Mutating a nanobody designed against the growth inhibitor PemK

The target is the growth inhibitor PemK from Actinotalea ferrariae.

Target sequence: MVSLSVEAGDLVLVSYPFSAHADEPYKPRPVLVVNAVRQGDETLLCAMVTSNERRWSRPKPGDIRIEEWQEAGLPLQSVIRTRRVWTAEHRDLIRAFGKVSGETLEAARTQLIDLITRAA

Starting nanobody, numbered sequentially along the chain rather than by an antibody scheme: QVQLVESGGGLVQAGGSLRLACIASGRTFSLLDVAWFRQAPGKEREFVAAIVLNVGYTYYGESVKGRFTISRDNAKNTVYLQMNRLKPEDTAVYFCAAGTSLRSPLVRPESYDFWGQGTQVTVSS

Predicted complex (target, then binder):
């Protein structure tokens, strides 16, 4: 069995639940791996990636444009939605298809850290 | 060890539709990533669309998004490219490509190890 090794900054396709309906338990989604991944880690923190044109032109709070989307391996202008995050396990990974720049990764991390640590 | 055969190319008027087929043989079909690329004379190959066959996830290039649909028929080991609202700019040789890498970018020709011979699509004004 081929195992997929991933790092922070990787763009990956993951399976995760969309709906409670039994006949559609999972849909594949493109995500950004945002956490530092150490050997033996079971859990990945993933932020949604979308190619929705309105998100690119009018980002919502927490959205990060992937300005280098072509170099990152994406077919379309895409946005990281740091307000849409999930945990995933390695068994949920389908494949990696690209990688964002260090600058883009740090921008996404900054948005998440701000969300977690901001004053109520 | 994967053979790809394209079919369905031809001449069509602008605004028309055409469906390309790519039949794969040799390896387990569902383990492939399959893409269509196109090349017009004097230009580099351009990514058109890809499908991750094990889950059915699809990707589209900007120039074809909303007009082209990539799909699969697992029983026939076939990937289709439905091309609607065709424009003269879509004129090109269309190539089917397949790969098995779990890490390579789907938009890059270098990610694919197996290629068909190509089928000509010509869109007249």

All structures and effects on binding described here are estimates from computation, not measurements.

Introducing Y57F/R108L into the binder sharply lowers its predicted affinity for the target. In the starting design, Tyr57 of CDR2 rests against the target's Leu13, Pro28 and Pro30, while Arg108 of CDR3 hydrogen-bonds to the backbone of the target's helical residues Gln70 and Glu71. Phenylalanine keeps the ring but drops the hydroxyl, and leucine has no side-chain donor. The variant cannot be placed reliably on the target, and the loss cannot be assigned to either mutation alone.

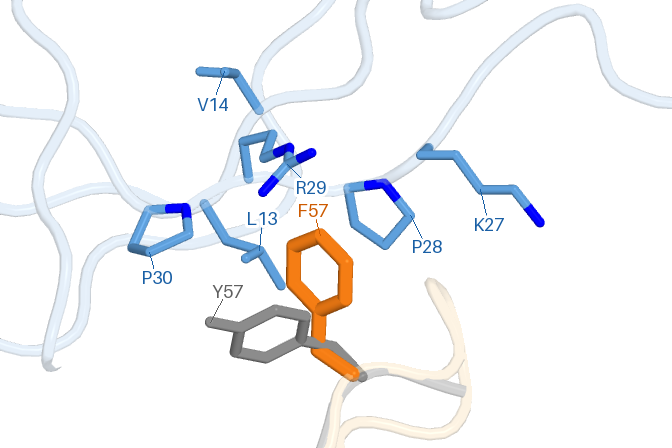
Y57F, with the variant laid onto the earlier pose near target Leu13, Pro28 and Pro30, showing the old side chain in gray, the new one in orange and target residues in blue. Dashes in these pictures mark polar contacts in a single prediction; the text counts only contacts that most of the models share.

Next to the best design so far, still the starting one, the S104F/V107D variant is predicted to bind far worse. Both positions lie in CDR3, where the backbone of Ser104 hydrogen-bonds to the target's Arg95 and Val107 lies against the target's Gly73 and Pro75. No dependable pose emerges for the variant. A carboxylate would be costly to bury against glycine and proline, though the bulky phenylalanine may also contribute.

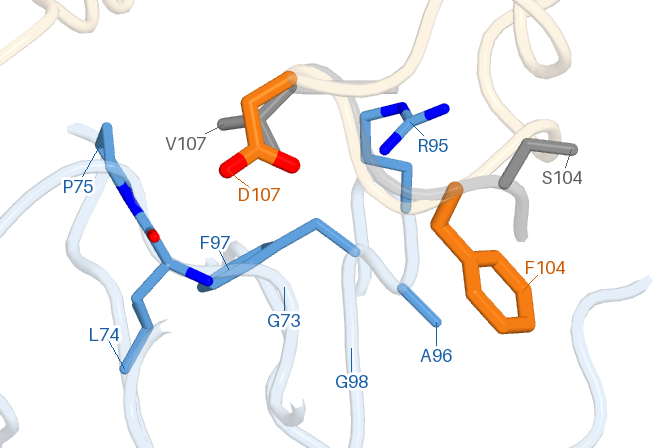
S104F/V107D, laid onto the earlier pose, with target Gly73, Pro75, Arg95 and Phe97.

Carrying R108P, the binder is expected to be much weaker than the best design so far, and its position on the target becomes uncertain. Proline cannot replace the hydrogen bonds from the binder's Arg108 to the backbone of target Gln70 and Glu71, and it also restricts the shape of the loop. Leucine lacked a donor too, which suggests that these bonds matter.

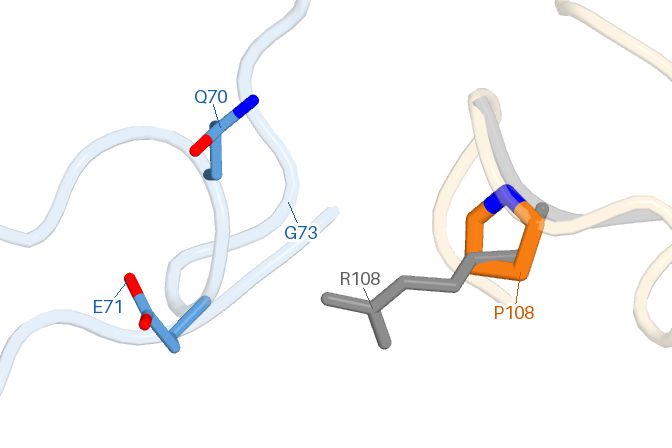
R108P, laid onto the earlier pose, with target Gln70, Glu71 and Gly73.

The mutation V107T underperforms the best design so far in predicted binding. Threonine is almost the same shape as valine, with a hydroxyl in place of one methyl group, yet the model no longer settles on a pose. The target's Gly73 and Pro75 offer that hydroxyl no polar side chain as a partner, so this patch appears to prefer a nonpolar group.

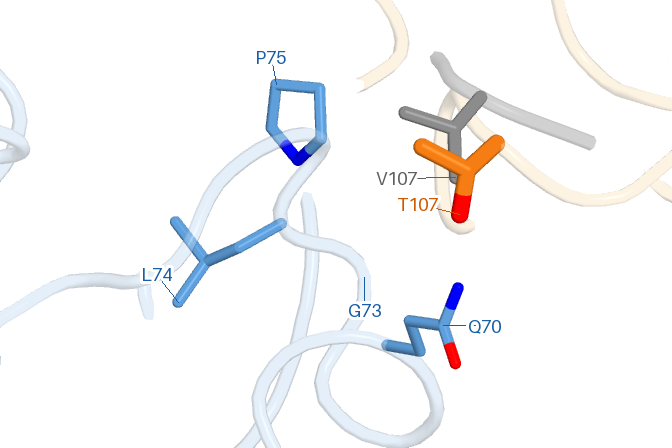
V107T beside target Gly73, Leu74 and Pro75.

Following S101E, the modelled complex shows severely impaired binding. The binder's Ser101, in CDR3, hydrogen-bonds through its backbone to the target's Arg95. Glutamate could in principle keep that bond and complement the arginine's charge, but the variant has no trustworthy pose. The contacts do not explain why; the longer, charged side chain may disturb the loop itself.

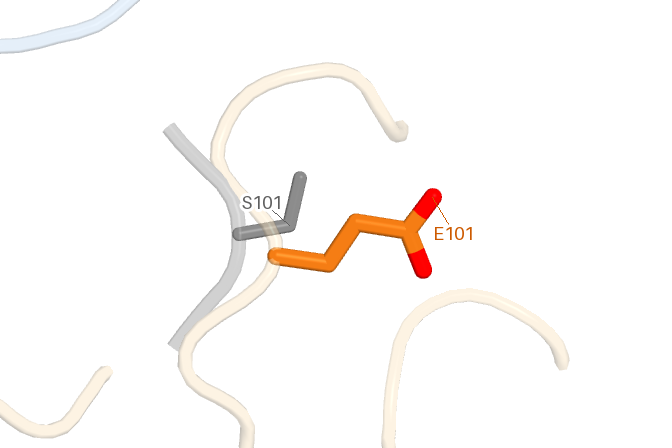
S101E, laid onto the earlier pose, with no target residue close enough to be drawn.

Once D33Y/Y57L is introduced, the binder is predicted to become much weaker. Its Asp33, in CDR1, forms a salt bridge with the target's Arg95, which neutral tyrosine cannot make. Leucine at binder position 57 meanwhile removes the flat ring that covers target Leu13, Pro28 and Pro30. Either change could account for the lack of a reliable pose, and the starting design remains the best so far.

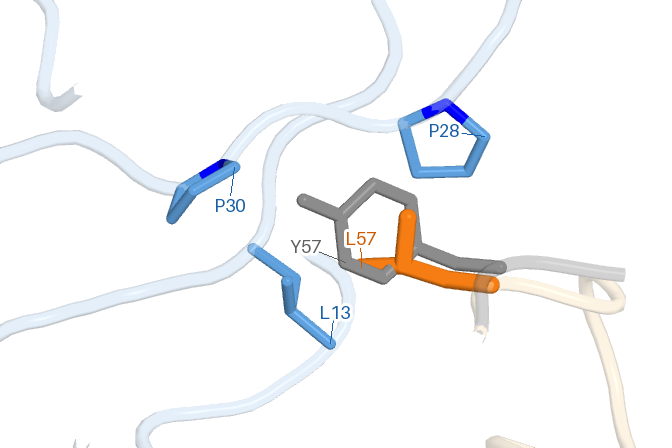
Y57L beside target Leu13, Pro28 and Pro30.

Introducing G99K raises the binder's predicted affinity. Neither glycine nor lysine at this CDR3 position touches the target consistently, but contacts shift farther along the loop. The binder's Ser104 gains a backbone-to-backbone hydrogen bond with target Ala96, and its Leu106 settles against target Phe97. In exchange, the binder's Ser101 and Ser104 lose their backbone bonds to target Arg95, and its Arg103 leaves target Leu4. The benefit is presumably indirect, perhaps because replacing a flexible glycine changes how CDR3 sits. G99K is carried forward.

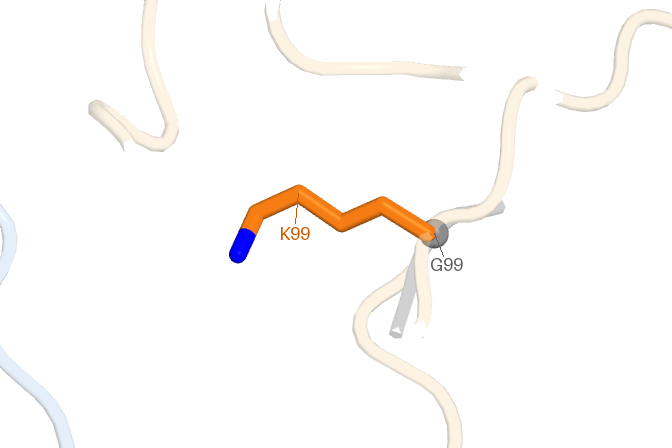
G99K, with no target residue close enough to be drawn.

Next to the best design so far, the variant that adds Y59H binds better in the prediction. The binder's Tyr59, in CDR2, touches the target's Pro75 and Phe97, whereas histidine touches only Pro75. Losing a contact does not explain an improvement, although a shorter ring without tyrosine's hydroxyl may be easier to accommodate. The best design so far is now G99K/Y59H.

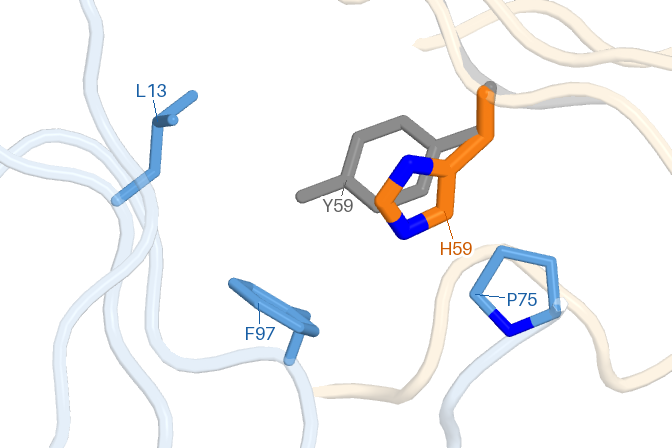
Y59H beside target Leu13, Pro75 and Phe97.

Carrying L102W, the binder is probably weaker than the best design so far, according to the model. Its Leu102, in CDR3, leans on the target's Arg95 and makes a backbone-to-backbone hydrogen bond with Ala96. Tryptophan keeps both interactions, spreads onto target Leu4, Ser5, Val6, Leu93, Ile94 and Ala96, and adds a hydrogen bond to the backbone of Ile94. The broader footprint does not pay off, possibly because so large a ring strains the fit. Leucine stays.

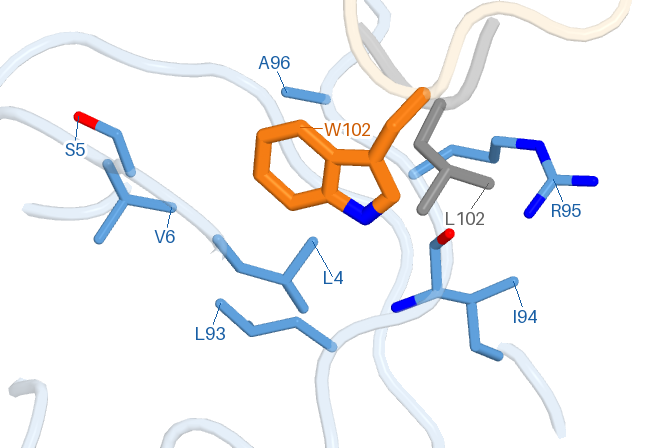
L102W among target Leu4, Ser5, Val6, Leu93, Ile94, Arg95 and Ala96.

The pair L102N/P105I falls far short of the best design so far in computed binding. Asparagine at binder position 102 retains the Arg95 contact and the Ala96 backbone bond, and it also touches target Met1 and hydrogen-bonds to the backbone of target Val2. The binder's Pro105, also in CDR3, only grazes target Gly73 and Phe97, while isoleucine sits against Gly73. These contacts do not account for the drop. Losing leucine's nonpolar surface or proline's rigidity could be responsible.

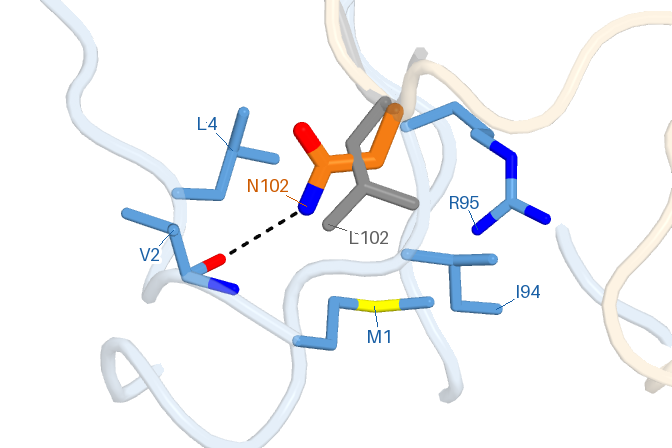
L102N with target Met1, Val2, Leu4, Ile94 and Arg95.

Following Y57V, the complex shows greatly impaired binding in the model, with no well-defined pose. In the best design so far, the binder's Tyr57 lies on target Leu13 and Pro28. Valine is nonpolar but probably too short to cover them. This single mutation shows that the position is sensitive in its own right, consistent with the paired designs that carried phenylalanine or leucine there.

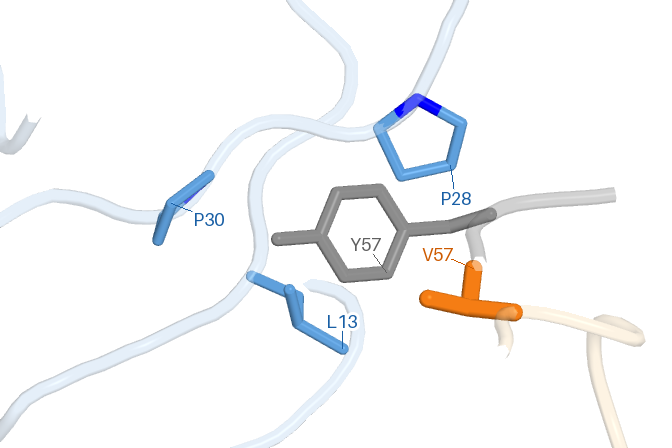
Y57V beside target Leu13, Pro28 and Pro30.

Once H59F/S104M is introduced, the binder is predicted to become tighter. Phenylalanine at binder position 59 keeps the contact with target Pro75 and regains the one with Phe97, bringing a nonpolar ring to two nonpolar rings. Like histidine, it lacks the original hydroxyl. At binder position 104, serine's backbone bond to target Ala96 disappears, and methionine only brushes Ala96 and Phe97. The ring contact is a plausible source of the gain, but neither mutation is tested alone. Both are kept, making G99K/Y59F/S104M, relative to the start, the best design so far.

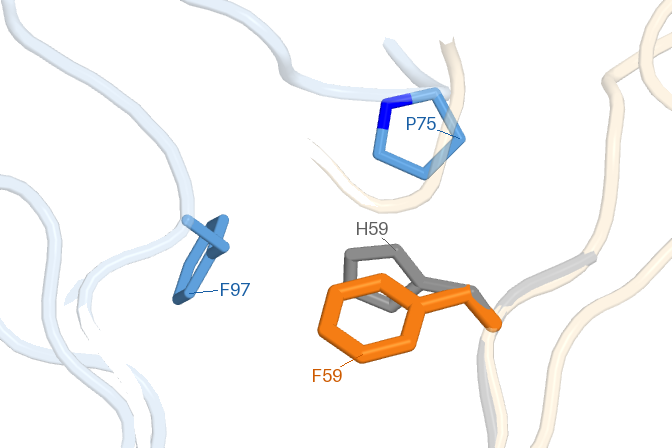
H59F beside target Pro75 and Phe97.

Introducing V55W greatly reduces the expected affinity. The binder's Val55, in CDR2, fits against the target's Pro28 and Ile94. Tryptophan keeps both contacts and also reaches target Ser15, so no lost contact explains the result. As at position 102, a much larger side chain touches more of the target yet fares worse, perhaps through crowding.

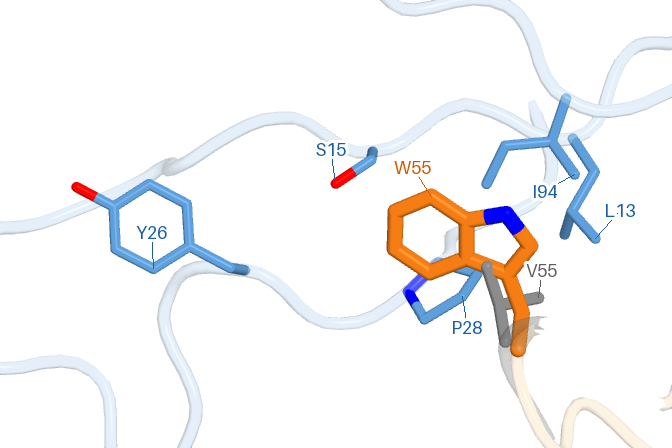
V55W among target Leu13, Ser15, Tyr26, Pro28 and Ile94.

Next to the best design so far, the R103Y variant is modelled as binding far worse. The binder's Arg103, in CDR3, lies against target Leu4 and Ala96, hydrogen-bonds to the backbone of Ser5 and forms a salt bridge with Asp10. Arginine suits this mixed site because it has a partly nonpolar stem and a charged tip rich in donors. Tyrosine offers bulk without the charge, and the variant finds no reliable placement.

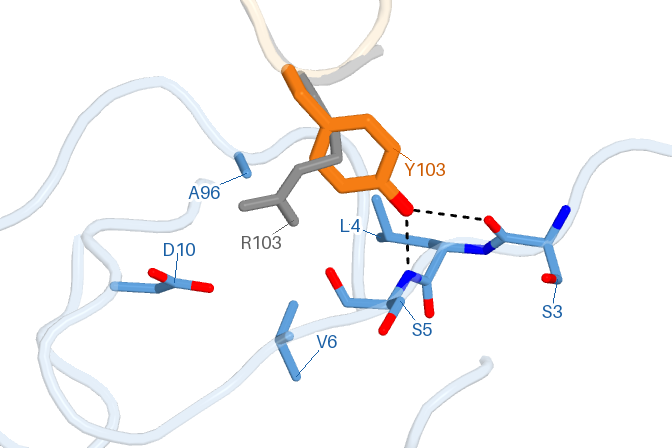
R103Y near target Leu4, Ser5, Asp10 and Ala96.

Carrying Y57L/P105N, the binder is predicted to be far weaker than the best design so far, and its pose is unresolved. Leucine removes the binder's ring from target Leu13, Pro28 and Pro30. Asparagine replaces a proline that only skims target Phe97 but may hold CDR3 in shape. The result agrees with the other replacements of Tyr57, though it cannot separate the two effects.

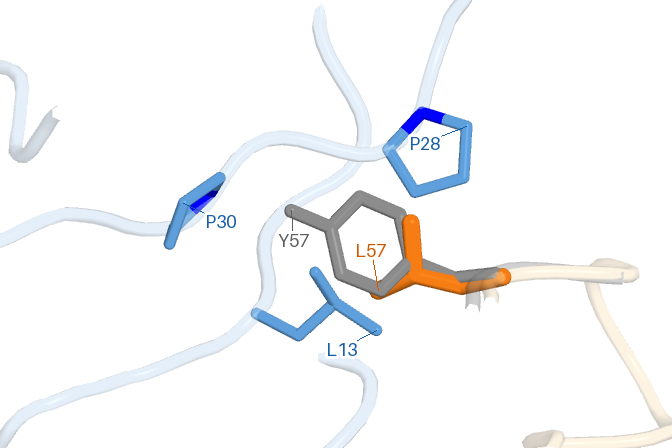
Y57L, laid onto the earlier pose, with target Leu13, Pro28 and Pro30.

The combination F59I/P105I ranks well below the best design so far in predicted binding. Isoleucine at binder position 59 holds on to target Pro75 but loses Phe97. Isoleucine at 105 meets target Gly73, and the binder's Leu106 gains contact with Phe97. Histidine at 59 also missed Phe97 and still improved on tyrosine, so that lost contact is an incomplete explanation. The absence of a flat ring at 59, or of proline at 105, may matter more.

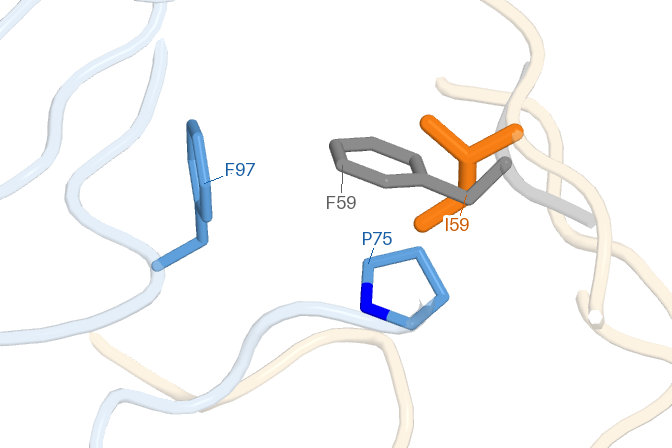
F59I beside target Pro75 and Phe97.

Following R103G, computed binding is strongly impaired. Without a side chain, binder position 103 loses the salt bridge to target Asp10 and the hydrogen bond to the backbone of Ser5, and it scarcely reaches Leu4 and Ala96. Since both a large neutral residue and the smallest one do poorly, arginine's charge and reach are probably what this site requires.

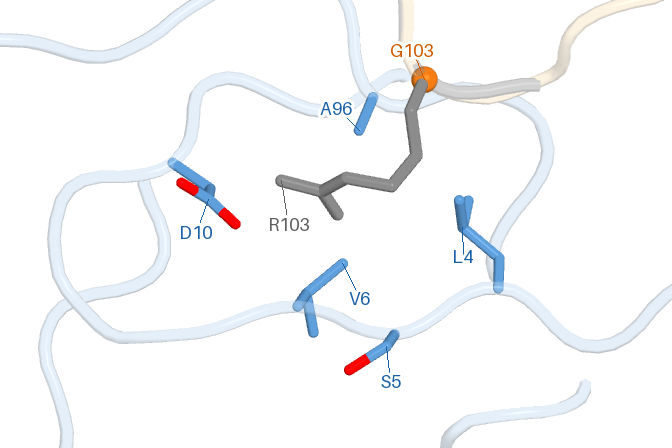
R103G near target Leu4, Ser5, Asp10 and Ala96.

Once V107G is introduced, the binder is expected to become much weaker. Its Val107 covers target Gly73 and Pro75, whereas glycine makes no lasting contact. Together with the threonine design and the paired design carrying aspartate, this suggests a need for both bulk and nonpolar character.

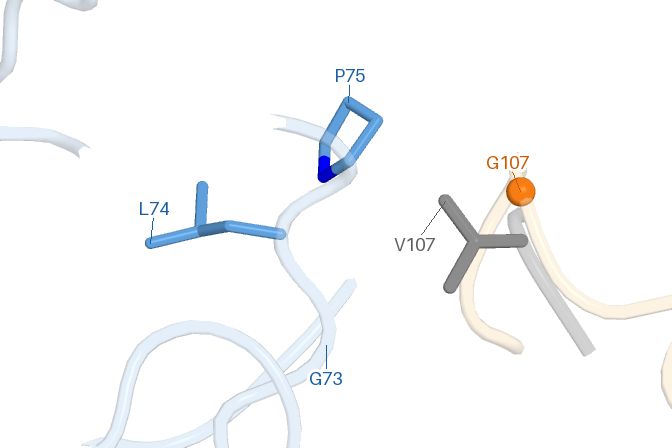
V107G beside target Gly73, Leu74 and Pro75.

The best design overall carries Y59F/G99K/S104M. It is predicted to bind far better than the starting design, and its interface is modelled with confidence.

Final sequence: QVQLVESGGGLVQAGGSLRLACIASGRTFSLLDVAWFRQAPGKEREFVAAIVLNVGYTFYGESVKGRFTISRDNAKNTVYLQMNRLKPEDTAVYFCAAKTSLRMPLVRPESYDFWGQGTQVTVSS

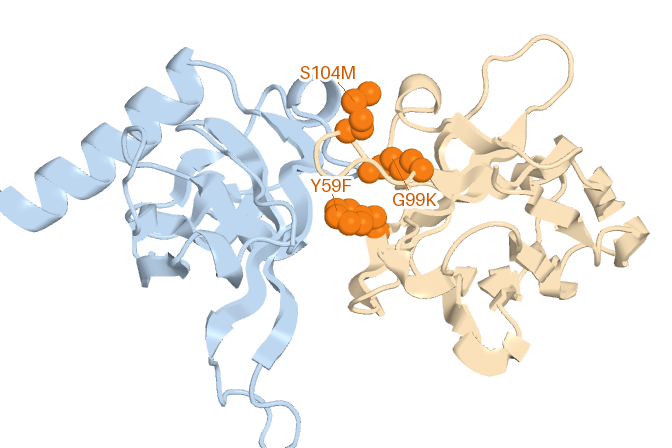
The whole final complex, with the target in pale blue, the binder in pale orange and the side chains that differ from the start as orange spheres.

The predictions favor a binder that holds the target's strand around Arg95, Ala96 and Phe97. The binder's Asp33 pairs with Arg95, its Val52 and Leu102 lie against that side chain, and the backbone of Leu102 bonds to Ala96. Two binder arginines supply further polar anchors: Arg103 for target Asp10 and the Ser5 backbone, and Arg108 for the backbone of Gln70 and Glu71.

The nonpolar patches favor side chains of matching size and shape. These are tyrosine at binder position 57 for target Leu13, Pro28 and Pro30, valine at 55 for Pro28 and Ile94, and valine at 107 for Gly73 and Pro75. A ring suits position 59, beside target Pro75 and Phe97, and the best design has phenylalanine there, alongside methionine at 104. The binder's framework adds Phe47 against target Pro75, and Glu62 and Lys65 against target Leu76. Lysine is favored over glycine at 99, apparently through the shape of CDR3, even though it ends up near the like charge of target Arg95.

The predictions argue against replacing either anchoring arginine or Tyr57, putting a polar residue or glycine at 107, placing glutamate at 101, and enlarging 55 or 102 to tryptophan. Keeping Pro105 is prudent, though it is only ever changed alongside another mutation. On this target, additional contacts alone are a poor guide to predicted binding.